# Design review: a minibinder against a Streptomyces STAS domain protein

The starting design was a helical minibinder of 67 residues that laid its first and third helices against a STAS domain-containing protein from Streptomyces.

Target sequence: MTYLPTDLTVTVRSTHPHALHLAVAGDLDYESARQFTHDTNQALDAHRQEHGPVLQDLHLDFSRLTGIDSSALSALLLLHRRTHPAGTTLHLEQQPTYMTRILELTGIADHLTRDARTLSAPGGELDEQTETASAP

Starting design: MPFTPQEWRQARELTRKTKANAIEKGEPAEVQRLIALMERGVDENDARAYYRAAKGVSEIGKRYAAQ

All structures and outcomes described here were computational predictions of the interface, and none was measured.

The binder's first helix set L14 among the target's L73, L77, T106 and I108, while its E7 and E13 formed salt bridges with target R34 and R81. Its third helix ran from target Y30, past S70 and L105, to Y98 and R101. Each mutant carried one swap and was compared with the parent sequence, meaning the best design up to that point.

## K to I at position 55

Binder K55, in the third helix, only grazed target S70. In the prediction, isoleucine rendered the binder less sticky toward the target, and the swap was dropped. The mutant could not be placed reliably, and the faint original contact did not explain the loss.

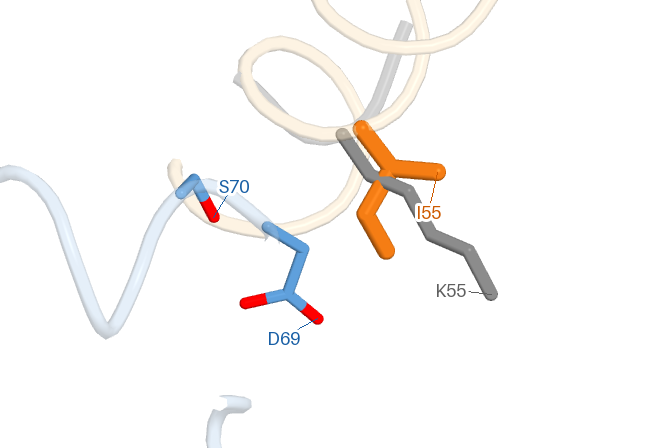
K to I at position 55, overlaid on the parent's pose near target D69 and S70, with the old side chain gray, the new one orange and target residues blue. Only one of the repeated predictions is pictured each time, with dashes for its possible hydrogen bonds; the text counts only contacts that most of the models share.

## L to K at position 14

Binder L14, in the first helix, nestled among target L73, L77, T106 and I108. Following the swap to lysine, predicted binding was reduced, so leucine stayed. No dependable pose emerged, probably because burying a charge in this largely nonpolar patch was costly.

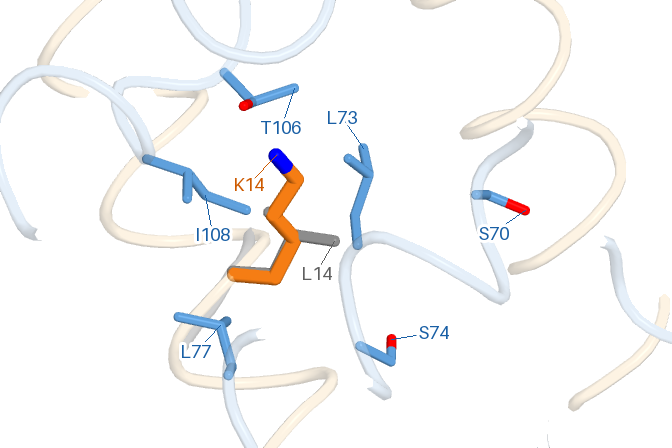
L to K at position 14, overlaid on the parent's pose near target L73, L77, T106 and I108.

## K to R at position 62

Binder K62, in the third helix, brushed target I68, Y98 and I102. Arginine left predicted affinity about as it was and was not kept. It hydrogen-bonded to the backbone of target I68 and leaned on Y98, and the binder's N-terminus picked up target Y30. Binder L14 lost contact with target T106, however, which may have offset those gains.

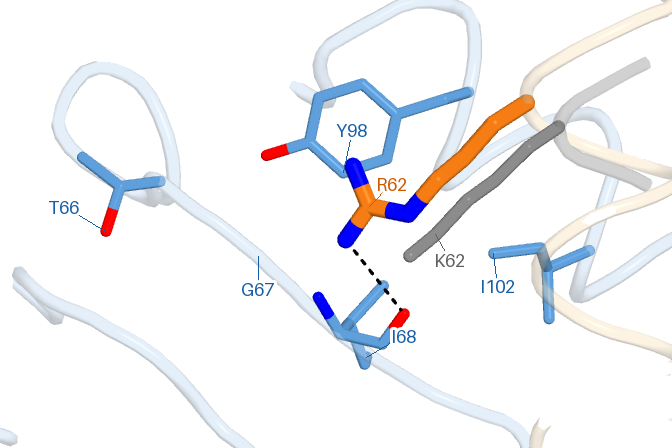
K to R at position 62, with target I68, Y98 and I102.

## K to H at position 17

Binder K17, in the first helix, lay against target H111 and hydrogen-bonded to it. By the model's reckoning, the histidine mutant was a far stronger binder, and it became the parent sequence. Histidine made the same kinds of contact, so these alone did not explain the gain. A compact, mostly neutral ring may have suited the spot better than a flexible, charged chain.

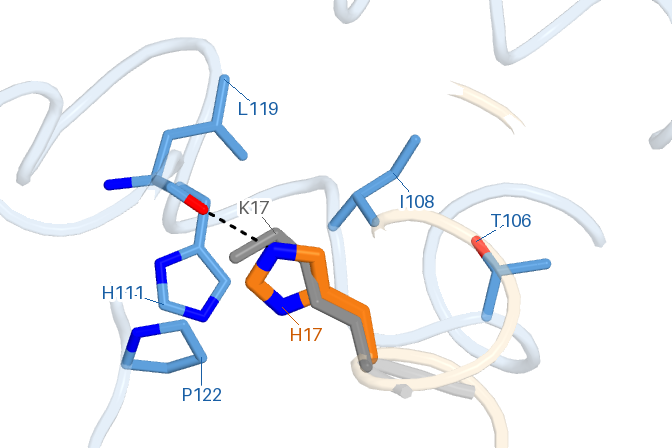
K to H at position 17, with the old binder overlaid on the new pose near target T106, I108 and H111.

## L to F at position 14

Binder L14 occupied the patch formed by target L73, L77, T106 and I108. Upon the swap to phenylalanine, the complex was predicted to form far less readily, and the mutant was set aside. The ring reached the same residues, but binder Q6 and Q10 lost touch with target L78 and S74, respectively. Its bulk may have shifted the first helix.

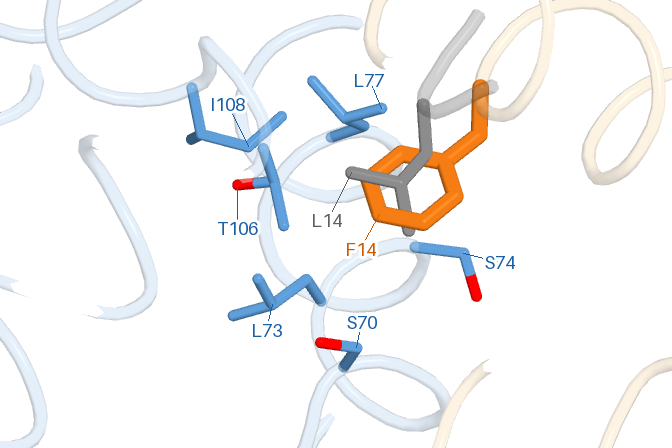
L to F at position 14, with target L73, L77, T106 and I108.

## Y to R at position 64

Binder Y64, late in the third helix, rested against target R101. Arginine made the modelled binder stickier toward the target and was carried forward alongside H17. It still lay against R101 despite their like charges, and binder M1, N21 and V31 gained contacts with target Y30, T106 and L105, respectively. The benefit may have come from this wider settling of the interface.

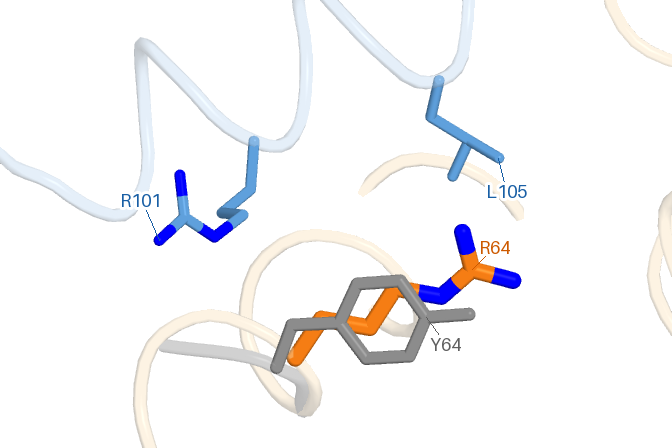
Y to R at position 64, with target R101 and L105.

## A to I at position 65

Binder A65, near the end of the third helix, sat against target T97, Y98 and R101. Following the swap to isoleucine, computed binding was sharply reduced, so alanine remained. Isoleucine kept T97 and Y98 but lost R101, and a salt bridge from binder K25 to target D110 also disappeared. The branched side chain probably needed more room than this close approach allowed.

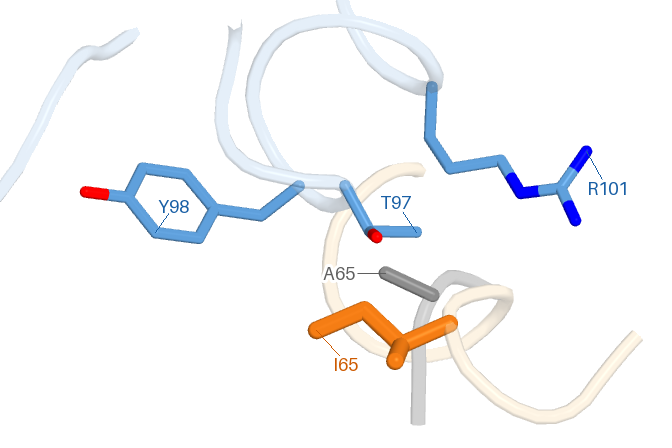
A to I at position 65, with target T97, Y98 and R101.

## L to N at position 14

In the current parent sequence, binder L14 touched target L73, L77 and I108. Asparagine greatly weakened predicted affinity and was discarded. The model found no convincing placement. Asparagine is close to leucine in size, so the likely problem was a polar amide facing side chains that offered no hydrogen bonds.

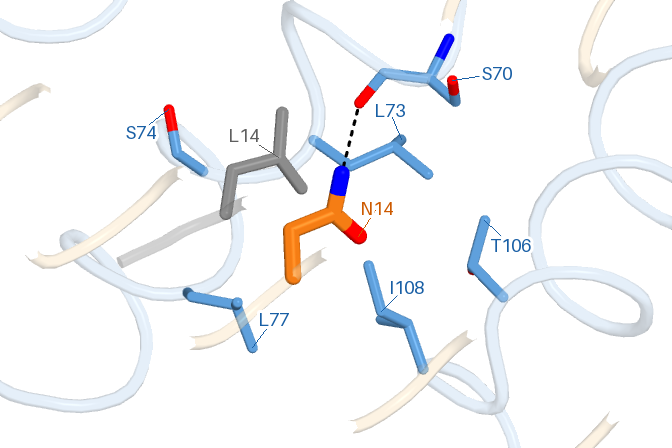
L to N at position 14, with target L73, L77, T106 and I108.

## R to Q at position 64

Binder R64 lay along target R101. The glutamine mutant was computed to be a far weaker binder than the parent sequence, which was retained. Glutamine only skimmed target R101 and L105, and binder V57 lost target S70. The shorter side chain may have lacked the reach of arginine or tyrosine.

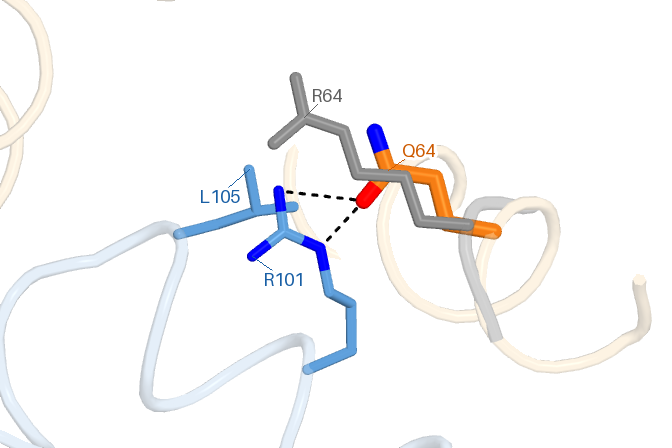
R to Q at position 64, with target R101 and L105.

## V to H at position 57

Binder V57, in the third helix, was tucked against target S70 and L105. With histidine there, the complex was expected to form much less readily, and valine stayed. The pose was too uncertain to show contacts, but a larger, polar ring plausibly fitted poorly in valine's space.

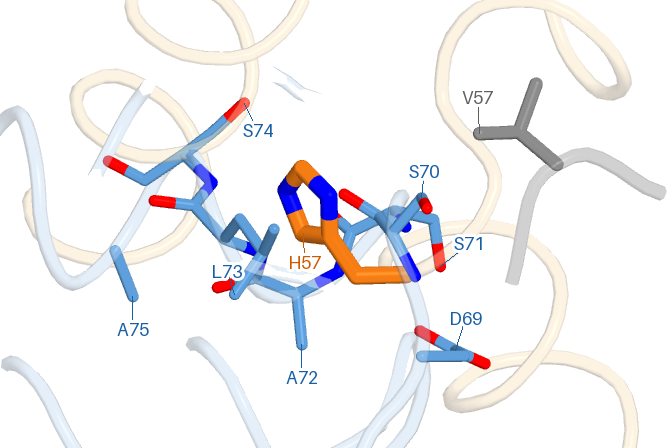
V to H at position 57, overlaid on the parent's pose near target D69, S70, L73 and S74.

## N to S at position 21

Binder N21, in the first helix, hydrogen-bonded to the backbone of target E104 and L105 and touched T106 and G107. Serine left the binder less sticky in the model and was not adopted. It made only glancing contact with those residues, probably being too short to reach the backbone. A new hydrogen bond from binder K25 to the backbone of target E104 apparently did not compensate.

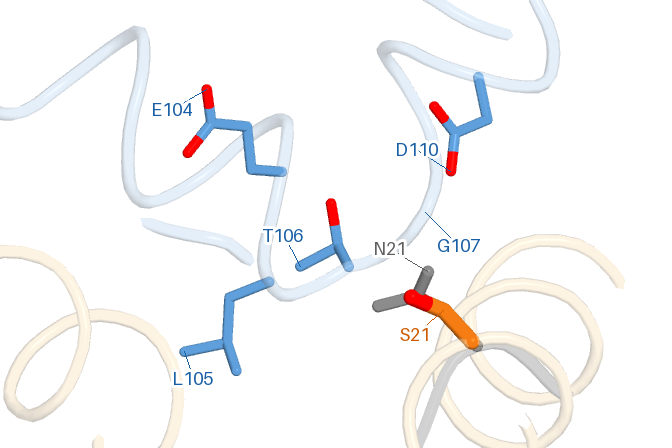
N to S at position 21, with target E104, L105, T106 and G107.

## I to L at position 60

Binder I60, in the third helix, pressed against target L105. After the swap to leucine, predicted binding was greatly reduced, so isoleucine was kept. Leucine still touched L105, and binder L14 even regained target T106. The contacts did not explain the loss, although the position of the side chain's branch may have mattered.

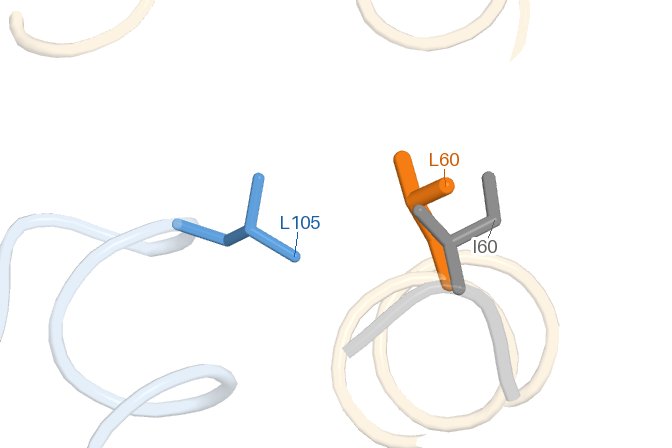
I to L at position 60, with target L105.

## V to E at position 57

Binder V57 presented a small nonpolar surface to target S70 and L105. Glutamate severely weakened modelled affinity and was dropped. As with histidine, no trustworthy pose emerged, suggesting that this site tolerated larger, polar side chains poorly.

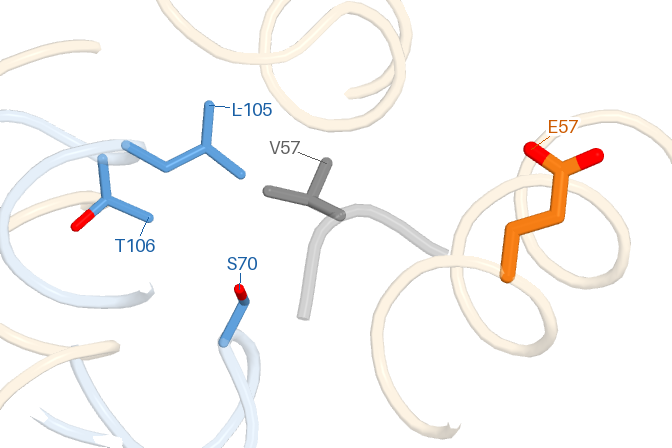
V to E at position 57, overlaid on the parent's pose near target S70, L105 and T106.

## R to D at position 64

Binder R64 sat beside the similarly charged target R101. The model judged the aspartate mutant a weaker binder, and the parent sequence stood. Despite its complementary charge, aspartate held no lasting contact with the target. Reach again seemed to matter, although the contacts did not show why glutamine had cost more.

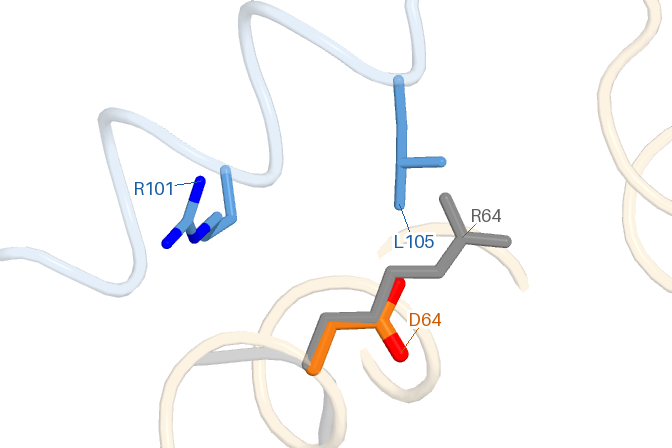
R to D at position 64, with target R101 and L105.

## L to P at position 14

Binder L14 met target L73, L77 and I108 from the middle of the first helix. Upon the swap to proline, the modelled complex formed far less readily, and leucine was retained. The mutant had no reliable placement. Proline lacks the backbone NH that a helix uses for hydrogen bonding, so it probably distorted the helix as well as removing leucine's contacts.

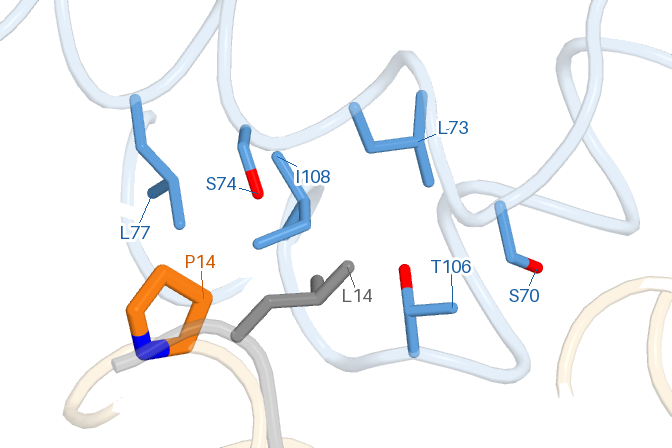
L to P at position 14, overlaid on the parent's pose near target L73, L77, T106 and I108.

## S to I at position 58

Binder S58, in the third helix, touched target D69, S70 and I102 and had a backbone hydrogen bond with S70. Isoleucine rendered the binder far stickier in the prediction, and this mutant became the parent sequence. It kept D69 and I102 and reached target L73, while binder Y51 gained a hydrogen bond to target D69. Filling the nonpolar space by L73 and I102 probably outweighed the hydrogen bonds lost here and at binder M1 and Q10.

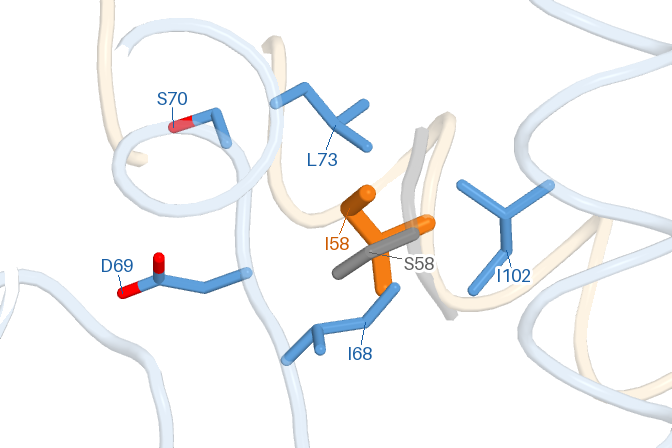
S to I at position 58, with target D69, S70, L73 and I102.

## R to Y at position 9

Binder R9, in the first helix, held its positive charge close to target R81. Following the swap to tyrosine, predicted binding was essentially unaltered, and arginine stayed. Tyrosine rested against R81, but binder E13 lost its salt bridge to that residue, perhaps cancelling any relief from repulsion.

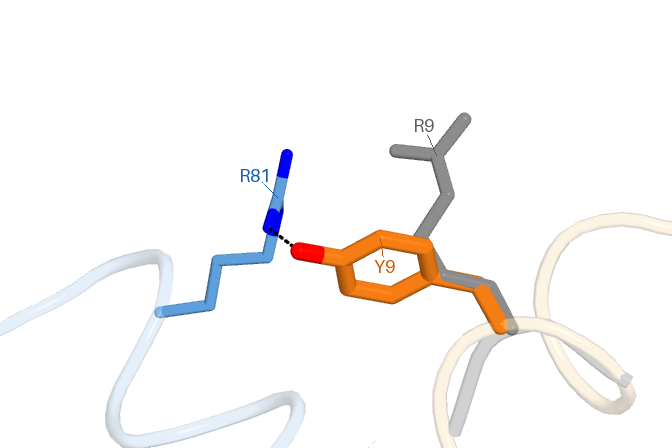
R to Y at position 9, with target R81.

## The final design and what the target favored

The best design combined K to H at position 17, S to I at position 58 and Y to R at position 64. It was predicted to bind far better than the starting design, with a confidently modelled interface.

Final design: MPFTPQEWRQARELTRHTKANAIEKGEPAEVQRLIALMERGVDENDARAYYRAAKGVIEIGKRRAAQ

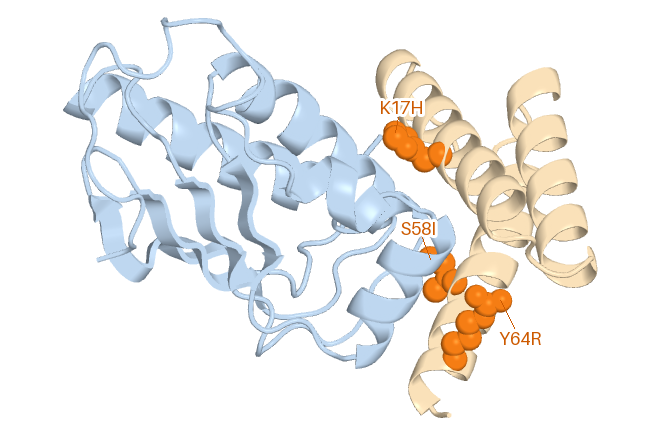
The whole final complex, with the target pale blue, the binder pale orange and the side chains that differ from the start as orange spheres.

The predictions favored a closely fitted aliphatic core on the binder: leucine at 14 against target L73, L77 and I108, isoleucine at 58 against target L73 and I102, and valine at 57 and isoleucine at 60 against target L105. Around it, they favored histidine at 17 beside target H111, asparagine at 21 to reach the target backbone, a long arginine at 64 along target R101, and a small alanine at 65. Binder E7, E13, T18 and Y51 supplied further polar contacts, but their importance went untested.

The predictions argued against polar residues at binder positions 14 and 57, phenylalanine or proline at 14, extra bulk at 65 and shorter side chains at 21 and 64. Even isoleucine at 55 and leucine at 60 were disfavored, while new contacts at 9 and 62 brought no net gain.